Designing a helical binder for the face of HypC

A protein surface that mixes oily patches with charges of both signs sets a binder two tasks at once. Nonpolar side chains must cover the oily patches closely enough to keep water out, while polar and charged side chains must meet partners of the right kind, because a charge buried without a partner is costly. The target here, the hydrogenase assembly protein HypC from Candidatus Komeilibacteria, poses this problem in a compact form. The site is built mostly from one helix, with strands and the flexible start of the chain beside it. HypC proteins are small chaperones that help to build the metal center of hydrogenase enzymes.

The binder is a minibinder of 74 residues, folded into short helices. Every structure and every outcome described here was computed, not measured, so experiments could disagree with them.

Target sequence: MCFTIPRKIVSVHGTVAVLEDGTEADIEGIPGCRPDDYLFVTSGIAIERIDKDDGDASRRLIKKTYVEISNRN
Starting design: SSFFYFLLQKYRKQGKSFLEALEEALEFLKENGYEAAAAAAGGDSAEAAESMEREMRWLVENDPDDETVKALLQ

Modelled complex:
């Protein structure tokens, strides 16, 4: 099981979302998935949808934190 | 399972929004390090810590044109 941050949806095909990293997620239990929304995925199954604005904000927070940790002595 | 997701859910049970919970989780990670954050999420601390850092590094490396990231790296 991989540690996962929210991944951006590239396309939706029925009950499957194609994600930005080239992987797929089962979205059968998740209504309202659209390109540019984000998904939390575990074992190939989407467990939560994050809308575009919240997903975009989350990315900025995660990247900022990683950089701040990396820049400490 | 996603260890980062589990840490978030811990804060969200306190009634916080997604972004509020994320900020709390990231502040905890920043102050305490990857092993402590992974342990708080209920994972095997060594393996989970490595996975958590690897996922965050992936994001910086694959979305590098964020001006905030560029400014902080300089």
């Amino acid at each position: 099981m991989c540690f996962t941050i929210p991944r951006k949806i590239v396309s939706v095909h029925g009950t499957v979302a194609v994600l930005e990293d080239g992987t797929e997620a089962d979205i059968e239990g998740i209504p309202g998935c659209r390109p540019d929304d984000y998904l939390f995925v575990t074992s190939g199954i989407a467990i939560e949808r994050i809308d575009k604005d919240d997903g975009d904000a989350s990315r900025r927070l995660i990247k900022k934190t990683y950089v701040e940790i990396s820049n400490r002595n | 399972s996603s260890f980062f997701y589990f840490l978030l859910q811990k804060y969200r049970k306190q009634g916080k929004s997604f972004l509020e919970a994320l900020e709390e989780a990231l502040e905890f990670l920043k102050e305490n390090g990857y092993e402590a954050a992974a342990a708080a999420a209920g994972g095997d601390s060594a393996e989970a810590a490595e996975s958590m850092e690897r996922e965050m590094r992936w994001l910086v490396e694959n979305d590098p044109d964020d001006e905030t990231v560029k400014a902080l790296l300089q």

On the target's helix, A57, S58, L61, I62, T65, Y66 and I69 offer a largely nonpolar strip, flanked by basic R59 and K63 and acidic D54 and E68. Beside it lie F40, I47 and E48, and the chain start contributes F3, T4, I5 and R7. In the starting model, the binder's helix 2 laid F18, L19, L22 and L26 along the strip. Its helix 4 added M56, L59 and V60, with E55 facing target R7 and D63 facing target K63. On helix 1, Y5 and R12 reached E48. This design was the first reference, and each variant was judged against the reference of its moment.

The first variant combined F3D, near the start of the binder, with L22F in helix 2. Predicted affinity stayed about the same, so the reference did not change. F3 had made no lasting contact, whereas the backbone of D3 hydrogen-bonded to the backbone of target C2. L22 had rested on S58 and L61; F22 kept S58, gave up L61 and met P6 and I62. The larger ring probably exchanged one set of nonpolar neighbors for another, although the pairing hides what each edit did.

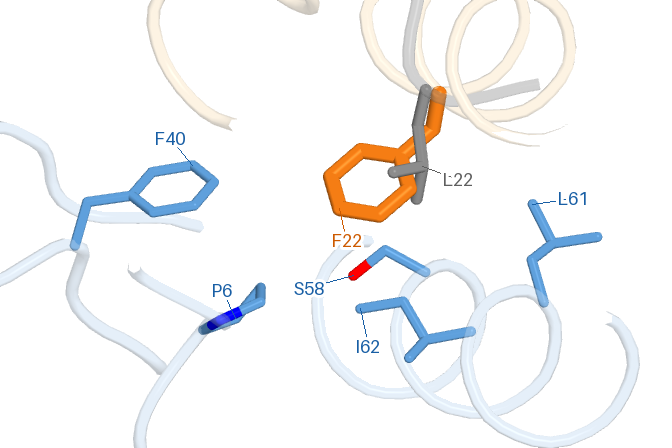
Close-up of L22F, with the old side chain in gray, the new one in orange, and target residues P6, F40, S58, L61 and I62 in blue. In every panel, a dashed line is a polar contact in that particular model; some don't hold up in repeat predictions, and the text doesn't count them.

The next variant carried L26F in helix 2 and T68E in helix 5. It was predicted to bind worse, and the reference was kept. F26 touched the same target residues as L26 had: L61, I62 and T65. T68 had only grazed target K64, and E68 of the binder made no lasting contact at all. Nearby, binder K30 lost its packing against R72. These contacts do not explain the decline, nor do they show which edit caused it.

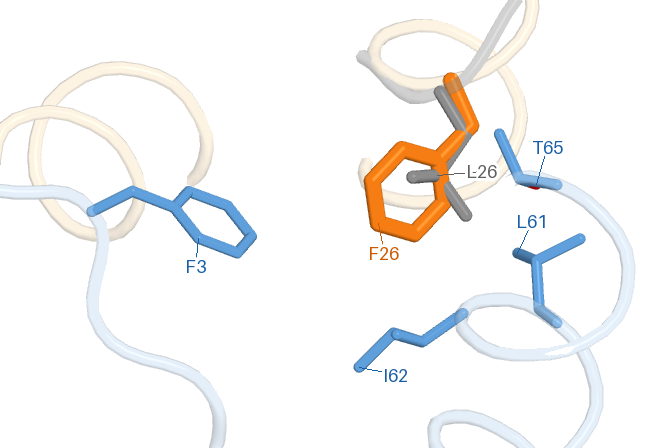
Close-up of L26F, with target residues F3, L61, I62 and T65.

Two tyrosines were then shortened together, Y5L in helix 1 and Y34L in helix 3. Computed binding went down, and neither edit was carried forward. Y5 had packed against F40 and I47 and hydrogen-bonded to E48; L5 kept only I47. Y34 had covered I69, which L34 no longer reached. Leucine has neither an aromatic ring nor a hydroxyl, which probably accounts for some of the loss, but the two positions cannot be separated.

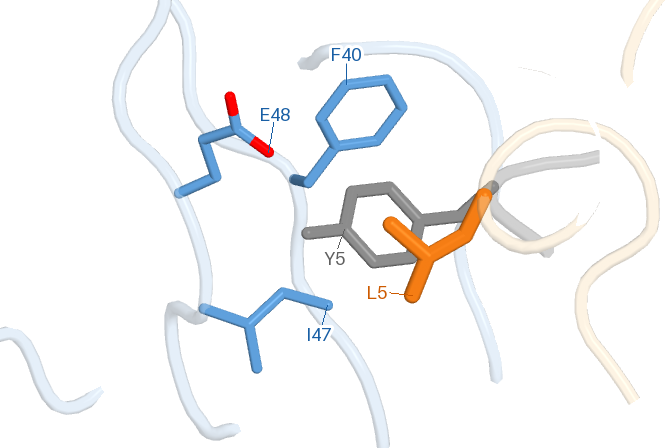
Close-up of Y5L, with target residues F40, I47 and E48.

In helix 4, S51I and E55W were tried as a pair. Predicted affinity was essentially unchanged, and the reference stood. The side chain of S51 had hydrogen-bonded to the backbone of F3; I51 packed against C2 and F3 instead. E55 had formed a salt bridge with R7 and a hydrogen bond to the backbone of I5, while W55 simply lay against F3, I5 and R7. New nonpolar contact may have made up for the lost polar bonds.

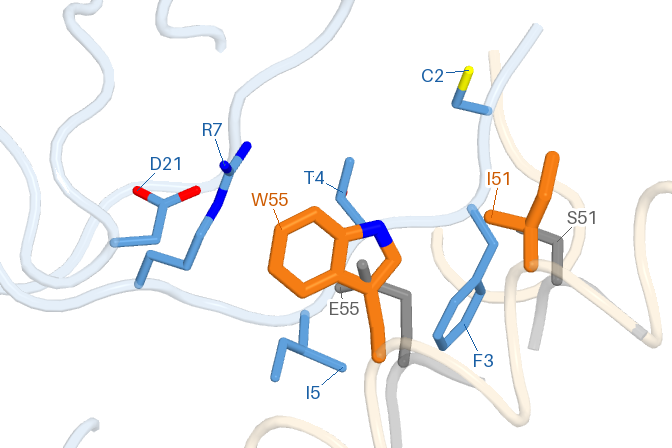
Close-up of S51I and E55W, with target residues C2, F3, T4, I5, R7 and D21.

A single edit in helix 5, V69S, came next. It left computed binding level with the reference, which was retained. V69 had barely met target K63, while S69 hydrogen-bonded to it. One hydrogen bond to a lysine, probably still exposed to water, may be worth little. Elsewhere, E55 lost its packing against F3.

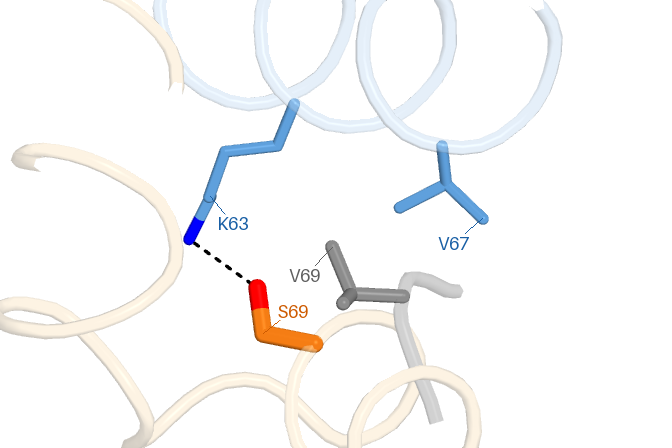
Close-up of V69S, with target residues K63 and V67.

S2G, in the loop that opens the binder, also made no clear difference to predicted affinity, and the reference remained. The side chain of S2 had hydrogen-bonded to the backbone of target T4. Glycine has no side chain to do this, and G2 only brushed C2 and T4. The lost bond seems to have contributed little.

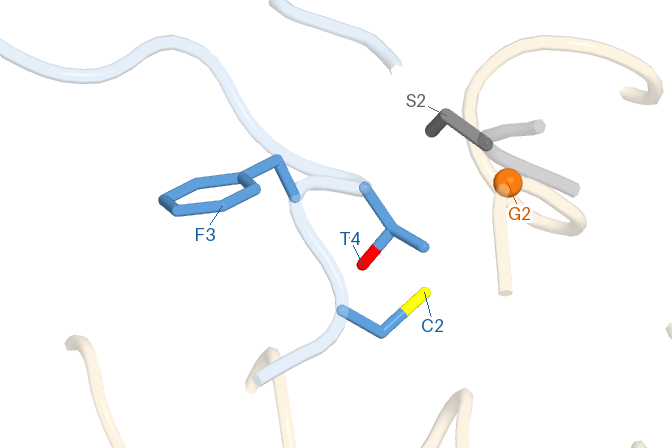
Close-up of S2G, with target residues C2, F3 and T4.

L22V returned to helix 2, this time as a lone edit. Predicted affinity increased, and the starting design with L22V became the new reference. V22 rested on S58 and L61, just as L22 had. Two contacts elsewhere disappeared, E23 with L61 and W58 with D21. The contact list therefore gives no reason for the gain; a better fit of the smaller side chain is possible but not shown.

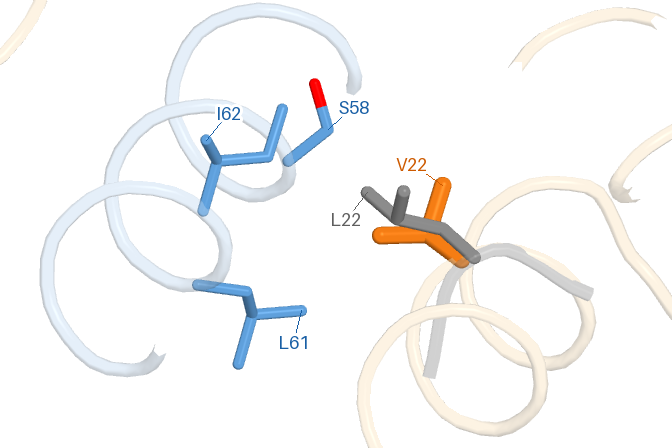
Close-up of L22V, with target residues S58, L61 and I62.

The next variant placed K30R at the far end of helix 2. Its predicted affinity matched that of the reference, which was kept. K30 had packed against E68, I69 and R72, with a salt bridge to E68 and a hydrogen bond from its backbone to R72. R30 kept both of those polar links and turned toward T65, packing against it and hydrogen-bonding to it. The positive charge was preserved, which fits the flat result.

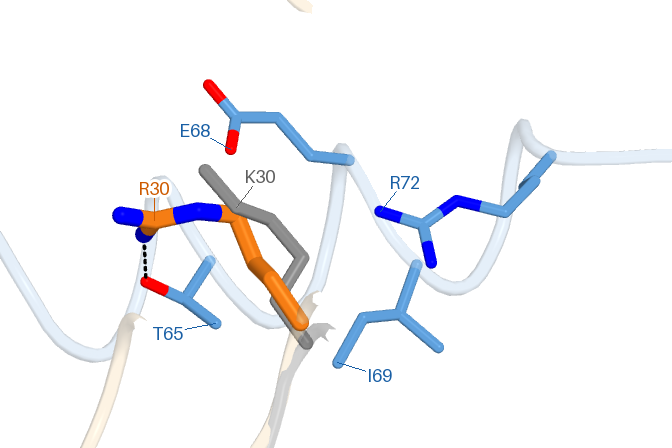
Close-up of K30R, with target residues T65, E68, I69 and R72.

With T68V, in helix 5, computed binding again held steady, and the edit was not carried forward. T68 had packed against target V67, while V68 lay against K63. F3 of the binder also gained contacts with M1 and C2 at the start of the target chain. These shifts brought no predicted benefit, and the contacts do not say why.

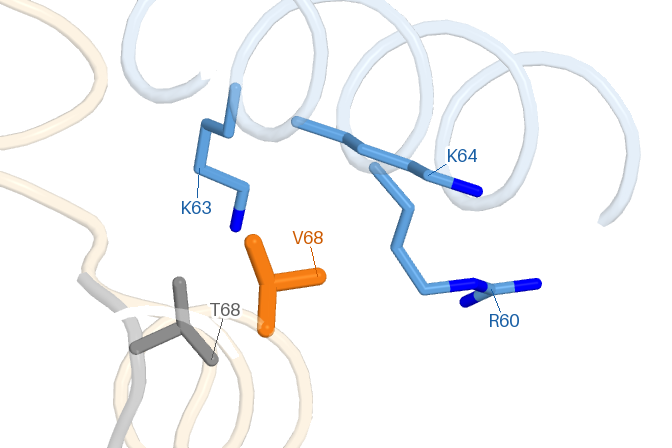
Close-up of T68V, the old binder laid onto the new pose, with target residues R60, K63 and K64.

K30Y took the same helix 2 position from charged to aromatic. Predicted affinity barely moved, so the reference kept its lysine. Y30 gave up the salt bridge with E68 but still packed against E68, I69 and R72, and its backbone still hydrogen-bonded to R72. As arginine had also been neutral here, the position seems to accept either a positive charge or a flat ring.

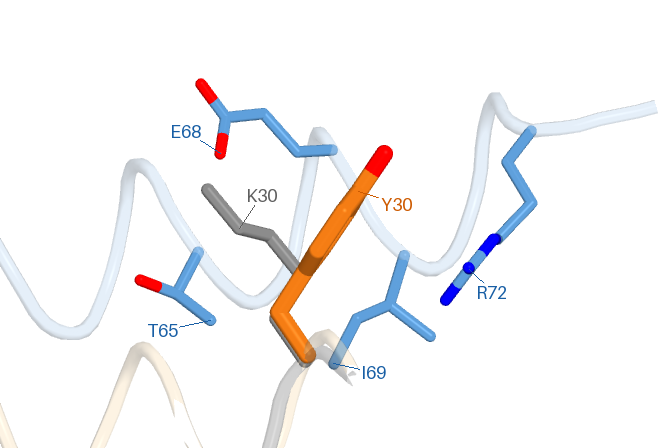
Close-up of K30Y, with target residues T65, E68, I69 and R72.

D63E lengthened an acidic side chain in the loop after helix 4. Predicted affinity fell sharply, and the reference was unchanged. In the reference, D63 formed salt bridges with both R59 and K63, and its backbone hydrogen-bonded to K63. E63 kept the backbone bond and the link to R59, but only packed against K63. Contacts farther off, such as L29 with I69 and M56 with T65, were lost as well. Since the charge was the same, the extra length is the likely problem.

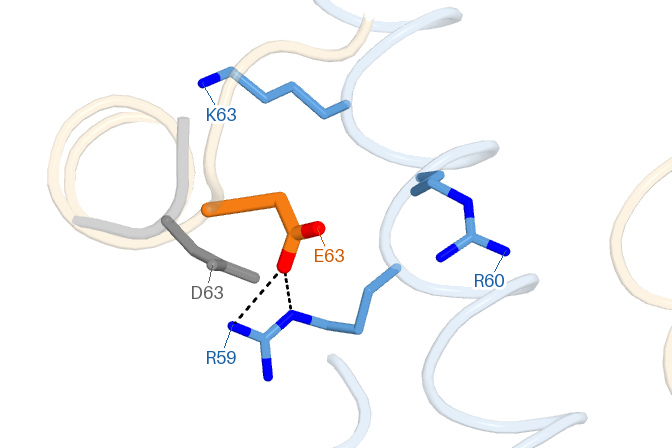
Close-up of D63E, with target residues R59, R60 and K63.

In helix 4, M52R replaced a nonpolar side chain with a long, positively charged one. The variant was predicted to bind far worse and was set aside. M52 had made no lasting contact in the reference, and R52 merely grazed I69 and S70. Meanwhile L29 lost I69, K30 lost E68 and M56 lost I62. A charge that gained no acidic partner may have been poorly placed here.

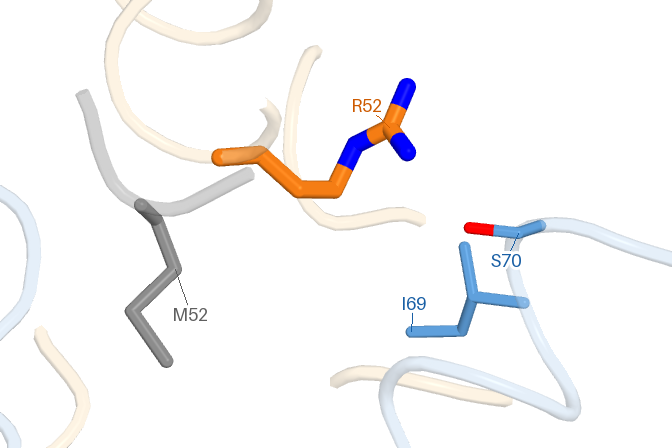
Close-up of M52R, the old binder laid onto the new pose, with target residues I69 and S70.

R54F, also in helix 4, made the opposite kind of change, from charged to aromatic. Computed binding was much the same as before, and the reference stood. Neither R54 nor F54 had a lasting contact with the target, which is consistent with the flat outcome.

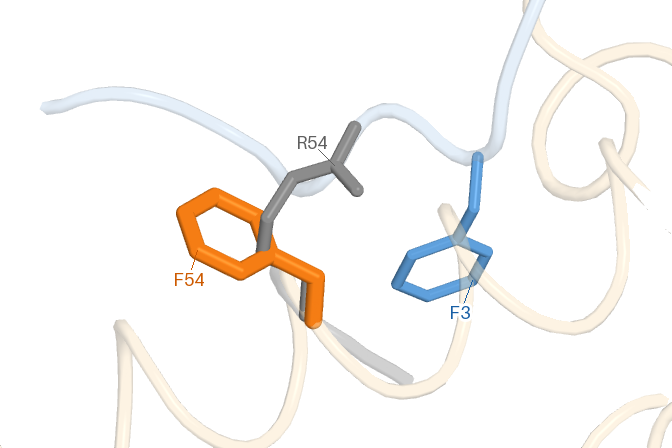
Close-up of R54F, with target residue F3.

F18L in helix 2 was combined with N62L at the end of helix 4. Predicted affinity decreased, and both edits were dropped. F18 had packed against F40, I50, D54 and S58, of which L18 kept only I50. N62 had touched nothing steadily, and L62 only skimmed E20 and R59. Leucine is smaller than phenylalanine and may leave that pocket underfilled, though N62L could have played a part.

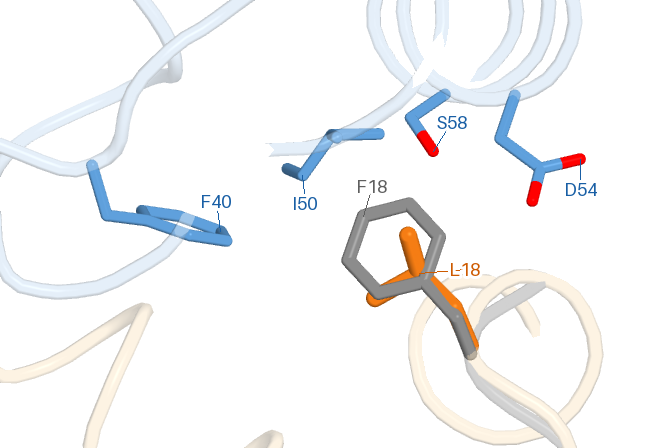
Close-up of F18L, with target residues F40, I50, D54 and S58.

E24A in helix 2 was paired with A71L in helix 5. Predicted affinity rose, and both edits joined L22V in the new reference. Position 24 had no lasting target contact before or after. A71 had none either, but L71 packed against V67. That added nonpolar contact may have helped, but the share of each edit remains unknown.

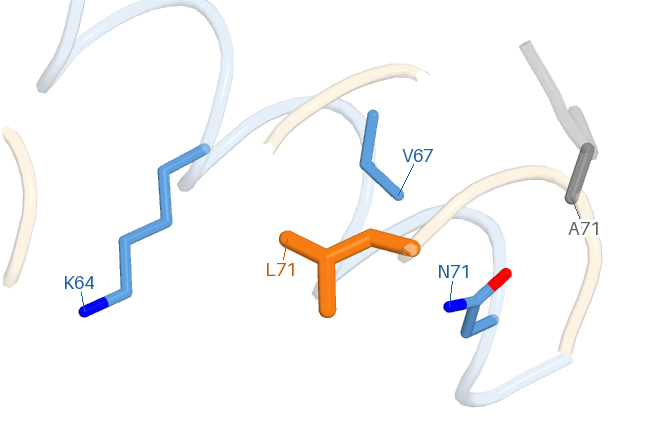
Close-up of A71L, the old binder laid onto the new pose, with target residues K64, V67 and N71.

V60G removed a side chain from the middle of the helix 4 contact. Computed binding went down by a large margin, and the reference was not altered. V60 had packed against K63 and Y66, and G60 touched nothing steadily. F18 lost F40, Y34 lost I69, and E55 lost its hydrogen bond to the backbone of I5. Glycine has no side chain to cover the target, which probably explains part of the fall.

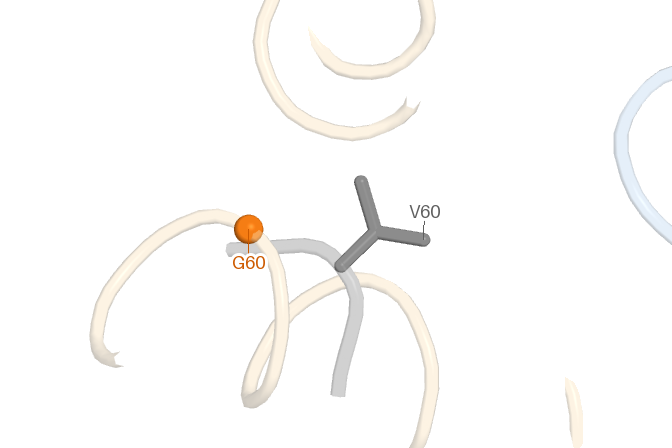
Close-up of V60G, the old binder laid onto the new pose, with no target residue close enough to be drawn.

No further edits were made, so the overall best design is the last reference, the starting sequence with L22V, E24A and A71L. It is predicted to bind far better than the starting design, and its modelled interface is a confident one, though whether it binds in reality is unknown.

Final design: SSFFYFLLQKYRKQGKSFLEAVEAALEFLKENGYEAAAAAAGGDSAEAAESMEREMRWLVENDPDDETVKLLLQ

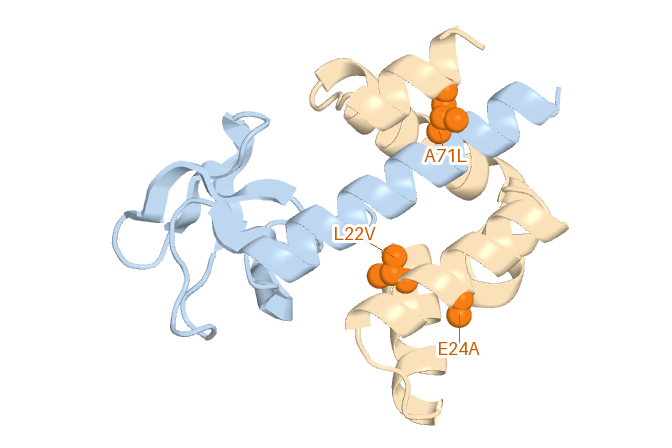
The whole final complex, with the target in pale blue, the binder in pale orange, and the side chains that differ from the start as orange spheres.

What this target wants, according to the predictions, is first of all a nonpolar cover for its helix. V60 of the binder, against K63 and Y66, carries the clearest evidence: removing its side chain was very costly. Position 22, facing S58 and L61, favored valine over leucine, while phenylalanine, tried only alongside F3D, brought no gain. At position 18, a phenylalanine that reaches F40, I50, D54 and S58 looks preferable to leucine, and at positions 5 and 34 tyrosine looks preferable too, but those edits were tested in pairs. Leucine at 71, against V67, is a promising addition under the same doubt.

Charge needs equal care. The predictions favor aspartate at position 63, facing R59 and K63, and the longer glutamate is best avoided despite its identical charge. Arginine at position 52 is also best avoided. The salt bridge between binder R12 and target E48 persists in the final model, but no edit tested it.

Other positions are more forgiving. Lysine, arginine and tyrosine were equivalent at 30, and single edits at 2, 54, 68 and 69 changed little. The salt bridge from E55 to R7 may be replaceable by nonpolar packing, though only the pair with S51I suggests so. A hydrogen bond at the rim of this site is thus no assurance of a predicted gain; the predictions favor keeping the nonpolar core filled and the acid at 63 short.